# Nanobody variants against a Pontibacter PsbP protein

Target, the PsbP protein from Pontibacter: MKNFLLTLLILVSIKTVSFGQELAILQDTVSNYQIGVPVGWKYGVPADRSLALMAFRQKQTEEDVPRENFNLNILRRDEKSLDATYKKFLESIGTAEGFTIIEQGDTVINNRKYKYLIESHKNKYSKEDMHNYVLFTNREGTILILTMVTISPNFETYKALFDKIALSLHF

Starting nanobody (VHH): QWQLVESGGGLVQAGGSLRLSCTASGFPLRFNNVGWYRQTAGNEREWVAFINQFGFTGYADSVKGRFTISRDNAKNTVYLQMNSLKPEDTAVYYCAAMDPDTFETSWGQGTPVTVSS

A model of the two together, with the target as the first chain:
């Protein structure tokens, strides 16, 4: 038996009118989620399937250096609570150079409870101050982690877009 | 400056075992999604196993049940324990670390594994 899974991403175009940036709705019928990707961003699934989706902003001018991306991680065999997964995440990232918790807590999005984290740390390669918005949720033993990434100078500019991406996540 | 170095490759008879190591210097490996890949001449690099920053693991079907990936944070090292080796496991094995902030992937130089019948 060997038909390897194909994560089949079916683009379902839903016209969305929002604050200057449209989202294209992607639906993954194998992993059973849908999420909005900003129009013009590049996206895909890595070959090792370590992520369910990664998406990143593309250069728009010669001078533009994109810093914005997001990824979706689906952990299907986590028998631990959402709290335990969150704690393990903090233990991992908490030793990063310059790590600082900007904000953390619990929130509700589309009638689903999330733990959230907004944190900053220095990227180990570029030494830029990263400014990440991370959402953690659980359904039936599956943990979803949505990580929305930018750099500190850009966060206020992209916060509204990150909120829209989070609102577009259904599973 | 940071780098990945694989070690532990060699020549082994079919049915034997090897343990590969991937050690990082210059950065804590635990923040990364770390994968093992292998490549035979004339073919594309093939994914073998991963361990993510949370410690969850995954394996290609061809190695599942025979290979085990693990991490020792104190030694900043990821291991690939390869048991019940077969001639088709012969390849150059690479480790790779993917930065979860940027998706940039760093590769080691590779360690050759030969499994003889």

The site spanned a sheet, a helix and nearby loops of the target. The binder's CDR1 met the helix around S92 and the loop residue K124, CDR2 reached S50, L75 and F89, and CDR3 lay against strand residues including M54, F56 and H121. Numbering is sequential along each chain, not by an antibody scheme.

All structures and binding outcomes here were computed predictions, and none was measured. Each design was built from, and compared with, the best one so far, called the template.

## 1. F54L

Binder F54, in CDR2, rested on target F89 and I145. For F54L, the predicted binding verdict was favorable, and this design became the template. Leucine kept F89, gave up I145, and both packed against target K88 and made a backbone hydrogen bond to it. The smaller hydrophobe may have let the loop settle closer to the helix. Binder D99 lost its salt bridge to target K124.

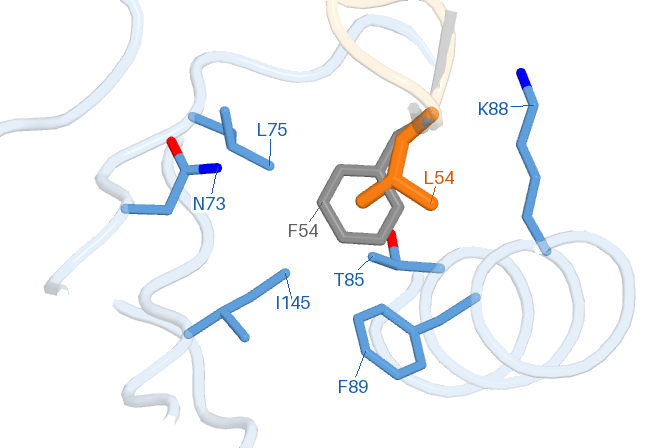
F54L, with the old side chain in gray, the new one in orange, and target residues including K88, F89 and I145 in blue. Here and below, any dashes link polar atoms that lie close in one sampled model; the description keeps to bonds found in a majority of the models.

## 2. F31Y/N32F

In CDR1, F31 lay against target S92, T95 and A96, while N32 only grazed K124 and Y125. The binder carrying F31Y/N32F was predicted to outperform the template, and both swaps were kept. Y31 contacted target I93 and hydrogen-bonded to H121, and F32 leaned on K124. Binder W2, P28 and R30 also gained contacts. Either the added hydroxyl or a ring along the lysine's aliphatic chain could have helped.

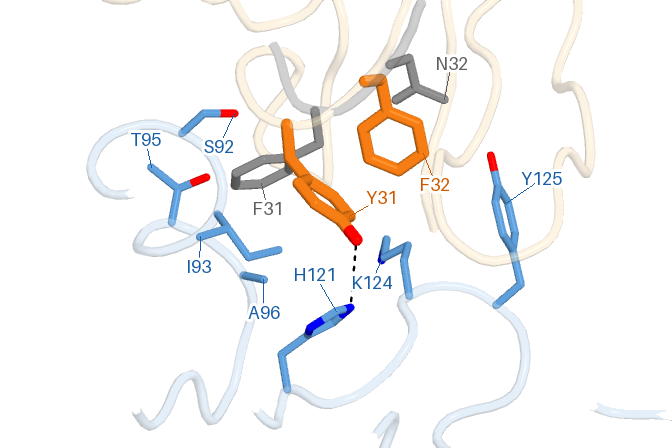
F31Y/N32F among target S92, I93, H121 and K124.

## 3. N33T/L54F

N33 in CDR1 had no lasting target contact, and binder L54 sat against target K88 and F89. In the modelled complex, N33T/L54F bound less favorably than the template and was dropped. T33 brushed target D48 and S50, and F54 additionally reached L75, T85 and I145, but binder R30 lost its hold on target S92. Given design 1, phenylalanine was the likelier cause, despite its wider footprint.

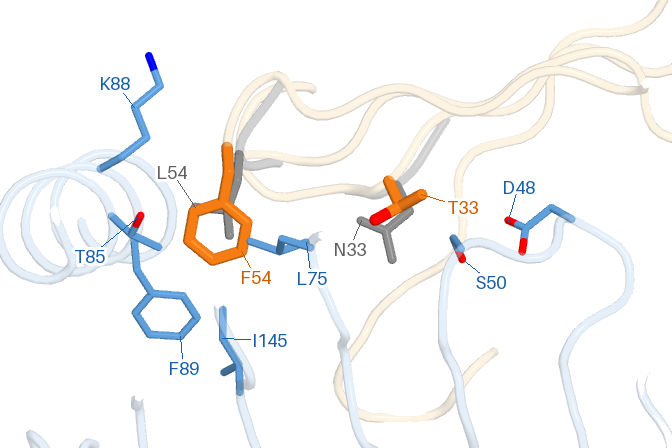
N33T/L54F with target D48, S50, K88 and F89.

## 4. R30I/F50W

R30 in CDR1 contacted target S92 and formed a salt bridge with E91, while F50 in CDR2 lay on target D48 and S50. The computed verdict on R30I/F50W was favorable, making it the new template. I30 lost the salt bridge, kept a backbone hydrogen bond to S92 and reached target T95. W50 retained the packing and added a hydrogen bond to the D48 backbone. Tryptophan's ring NH plausibly suited this polar loop, although neither swap was tried alone.

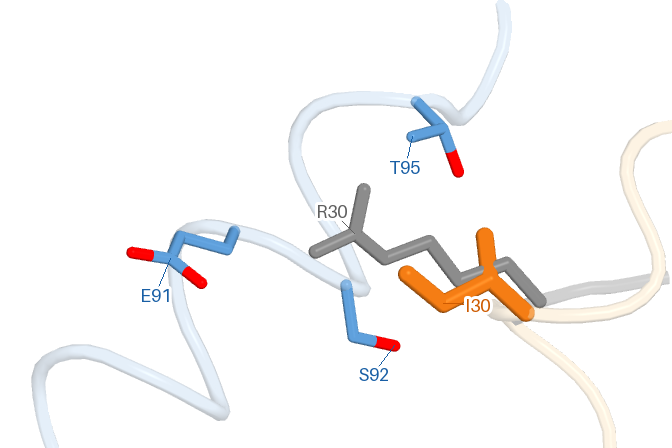
R30I beside target E91, S92 and T95.

## 5. F56L/F103L

Binder F56, in CDR2, touched target L75 and R77, and F103 in CDR3 covered target L51, M54, F56 and N71. F56L/F103L was predicted to underperform the template and was set aside. L56 kept only L75, L103 lost L51, and binder W2, P28 and I30 shed contacts, although M98 gained target M54. The leucines may have covered too little surface together, but their shares in the loss were unresolved.

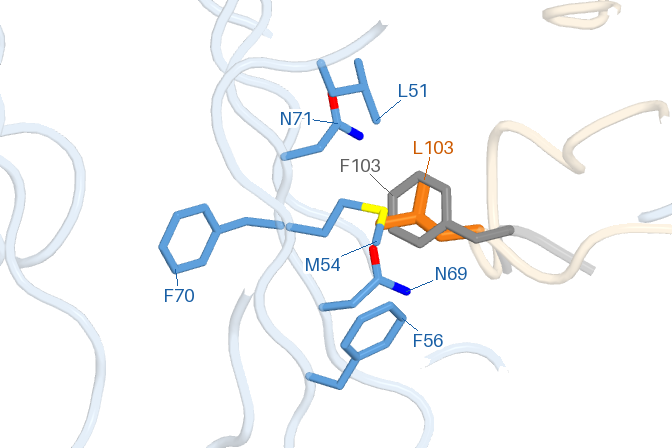
F103L facing target L51, M54, F56 and N71.

## 6. I30H

Binder I30 lay along the target helix at S92 and T95. In the model, I30H bound about as favorably as the template, which stayed in place. Histidine preserved the T95 contact and the backbone hydrogen bond to S92. Such a bond needs no particular side chain, which probably explained the tolerance.

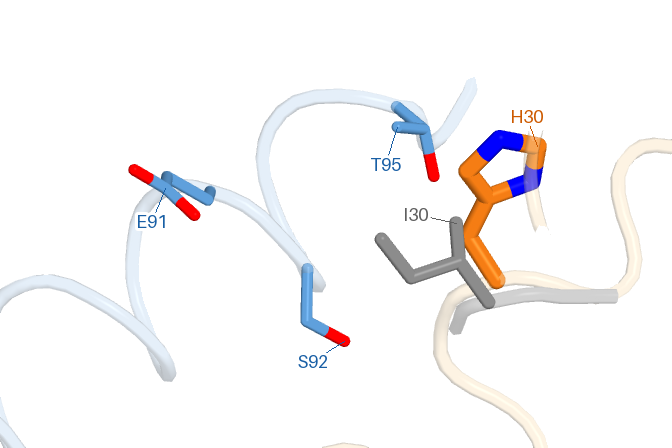
I30H next to target E91, S92 and T95.

## 7. D99F

D99 in CDR3 hydrogen-bonded to target N123 and rested against Y125. The predicted verdict on D99F was strongly unfavorable, so aspartate stayed. The variant could not be placed reliably on the target, leaving its contacts unknown. A phenyl ring cannot replace a carboxylate's hydrogen bond, and it may also have been too bulky here.

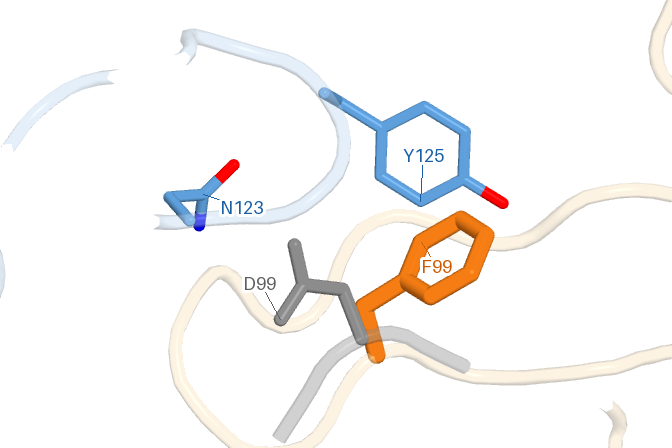
D99F with target N123 and Y125.

## 8. P28Y

P28 in CDR1 touched target T95. The binder carrying P28Y was predicted to roughly match the template, and the swap was not adopted. Tyrosine met the same threonine and nothing new, suggesting an edge position with room for a ring but little to gain from one.

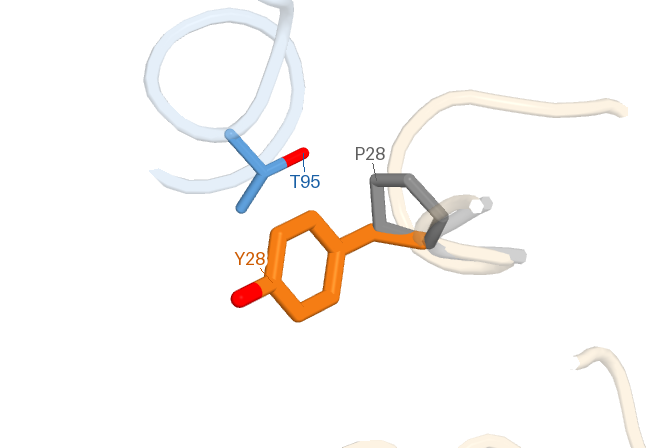
P28Y beside target T95.

## 9. F32R/W50L

Binder F32 leaned on target K124, while W50 covered target D48 and S50 and hydrogen-bonded to the D48 backbone. F32R/W50L was modelled to bind far less favorably than the template and was discarded. No dependable arrangement of the complex emerged. Arginine would bring a positive charge near a lysine, and leucine lacks tryptophan's broad face and NH, so either could have been responsible.

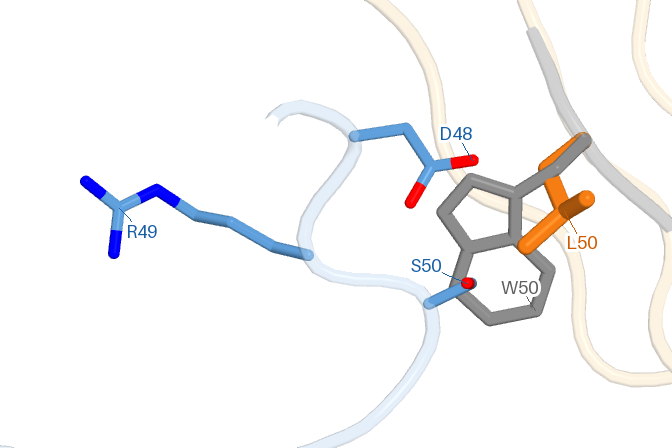
W50L, laid onto the template's pose, with target D48, R49 and S50.

## 10. F56L/F103G

Binder F56 met target L75 and R77, and binder F103 sat on the largely hydrophobic patch of target L51, M54, F56 and N71. For F56L/F103G, the computed verdict was strongly unfavorable, and the template stood. L56 again held only L75, while G103 scarcely reached the patch. Binder M98 gained target M54, and D99 lost Y125. This design differed from design 5 only at position 103, so the larger loss pointed to glycine, which presumably left the patch uncovered or loosened CDR3.

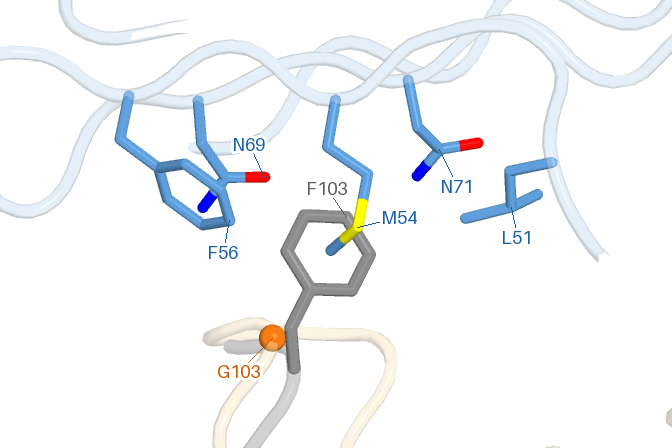
F103G opposite target L51, M54, F56 and N71.

## 11. L54E

Binder L54 nestled against K88 and F89 of the target helix. L54E was predicted to underperform the template by a wide margin, so leucine remained. Glutamate only skimmed target L75 and K88, forming no salt bridge with the lysine, and binder D101 lost its packing against target H121. A carboxylate was probably costly to bury in such nonpolar surroundings.

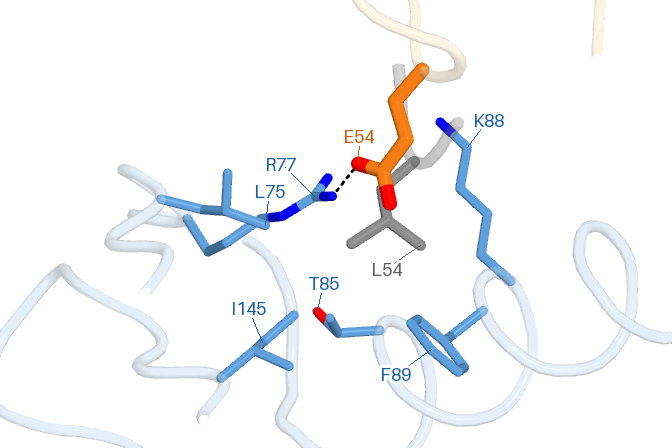
L54E amid target L75, K88, F89 and I145.

## 12. L54Y/D101F

Binder L54 contacted target K88 and F89. D101 in CDR3 hydrogen-bonded to target H121, N123 and N132, made a backbone hydrogen bond to N69, and lay against H121 and M130. In the prediction, L54Y/D101F bound far less favorably than the template and was not kept. Its position on the target was uncertain. Removing the aspartate's polar network was a likely cause, though a ring at position 54 may have contributed.

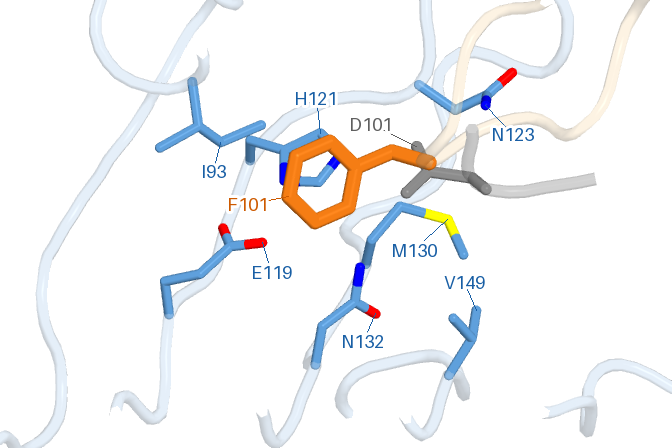
D101F, laid onto the template's pose, with target H121, N123, M130 and N132.

## 13. P28A/T102Q

Binder P28 rested on target T95, and T102 in CDR3 made only glancing contact with target F56 and N123. The predicted verdict on P28A/T102Q was neutral, leaving the template unchanged. A28 hardly reached T95, while Q102 hydrogen-bonded to the backbone of target R67. A small loss and gain may have cancelled, or neither mattered much.

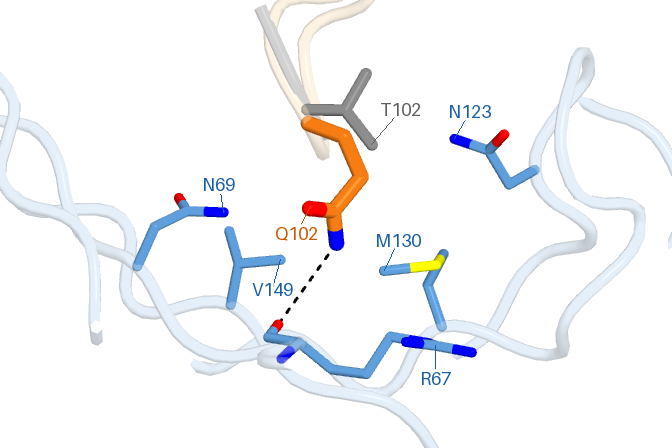
T102Q near target R67, N69 and N123.

## 14. E104F

E104 in CDR3 only brushed target Y125. With E104F, the binder was expected to bind about as well as the template, which was retained. The new ring packed against Y125, but binder F32 lost target K124, so one contact may simply have been traded for another on the same loop.

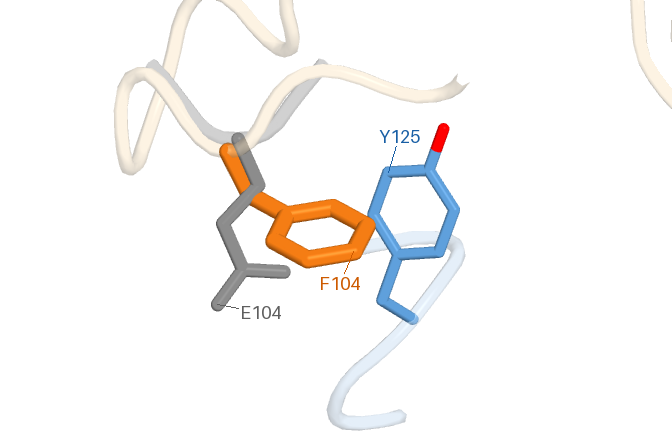
E104F alongside target Y125.

## 15. F27D/N52Q

F27 in CDR1 lay against target K124, and N52 in CDR2 lightly touched target N73 and L75. F27D/N52Q was computed to bind far less favorably than the template and was dropped. There was no trustworthy complex, so contacts could not explain the result. Losing the ring may have disturbed CDR1, or the longer glutamine may have crowded the target's sheet.

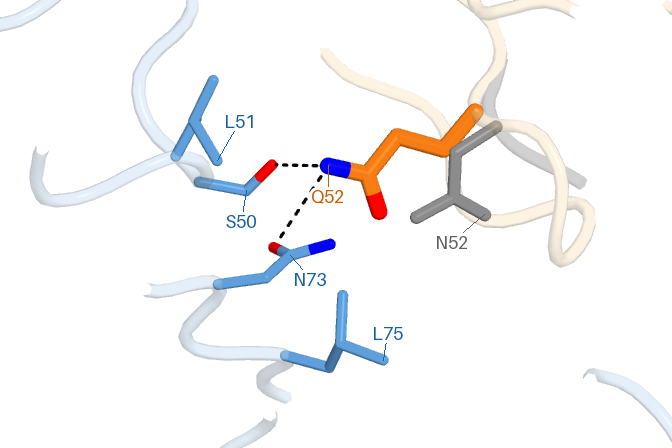
N52Q with target S50, L51, N73 and L75.

## 16. L54E/D99I

Binder L54 sat on target K88 and F89, while D99 hydrogen-bonded to target N123 and touched Y125. The modelled verdict on L54E/D99I was strongly unfavorable, and neither swap was carried forward. The binder had no reliable placement. L54E had already been very costly alone, and isoleucine, unable to make aspartate's hydrogen bond, may have added to the damage.

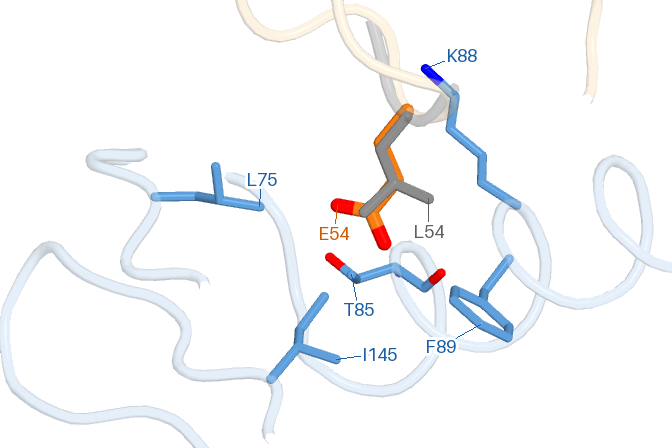
L54E, laid onto the template's pose, with target K88, F89 and I145.

## 17. I30R/F103L

Binder I30 contacted target S92 and T95, and F103 covered target L51, M54, F56 and N71. The binder carrying I30R/F103L was predicted to outperform the template and replaced it. R30 touched T95 without recovering its earlier salt bridge, and L103 kept all of phenylalanine's partners. Binder Q53 gained a backbone hydrogen bond to target S92, while Y31 gained target A96 and lost its hydrogen bond to H121.

A small shift along the helix may have helped, though neither swap could be credited alone. Leucine appeared sufficient at position 103 in this setting, which cast suspicion on F56L, or on that pairing, in design 5.

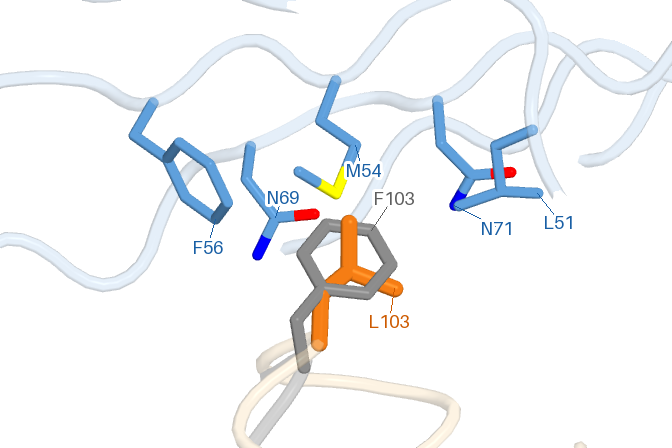
F103L against target L51, M54, F56 and N71.

## The resulting binder

Design 17 was the best overall: QWQLVESGGGLVQAGGSLRLSCTASGFPLRYFNVGWYRQTAGNEREWVAWINQLGFTGYADSVKGRFTISRDNAKNTVYLQMNSLKPEDTAVYYCAAMDPDTLETSWGQGTPVTVSS

It carried F31Y/N32F/F50W/F54L/F103L, with position 30 back at its original arginine. It was predicted to bind far better than the start, and its interface was modelled with confidence.

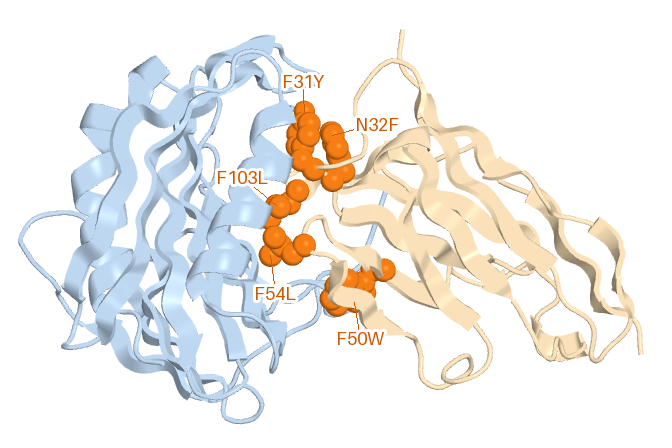
The whole final complex, with the target in pale blue, the binder in pale orange, and side chains that differ from the start as orange spheres.

## What this target wants from a binder

In CDR3, the predictions favored aspartates at 99 and 101, hydrogen-bonding into the polar cluster of target H121, N123 and N132, though only D99 was changed alone. They also favored a substantial hydrophobe at 103, leucine or phenylalanine, over target L51, M54 and F56.

In CDR2, the clearest preference was for leucine at 54, against target K88 and F89. Paired swaps supported tryptophan at 50, by target D48, and phenylalanine at 56, by target L75. In CDR1, they likewise supported tyrosine at 31 against the helix, and phenylalanines at 27 and 32 around target K124. Binder positions 28, 30, 102 and 104 appeared tolerant of the residues tried.

The predictions argued against glutamate at binder position 54, glycine at 103, and hydrophobes in place of either aspartate, as well as the pairs F32R/W50L and F27D/N52Q. Extra contacts alone did not ensure better predicted binding, which tended to follow a match between each side chain's size and polarity and the surface it faced.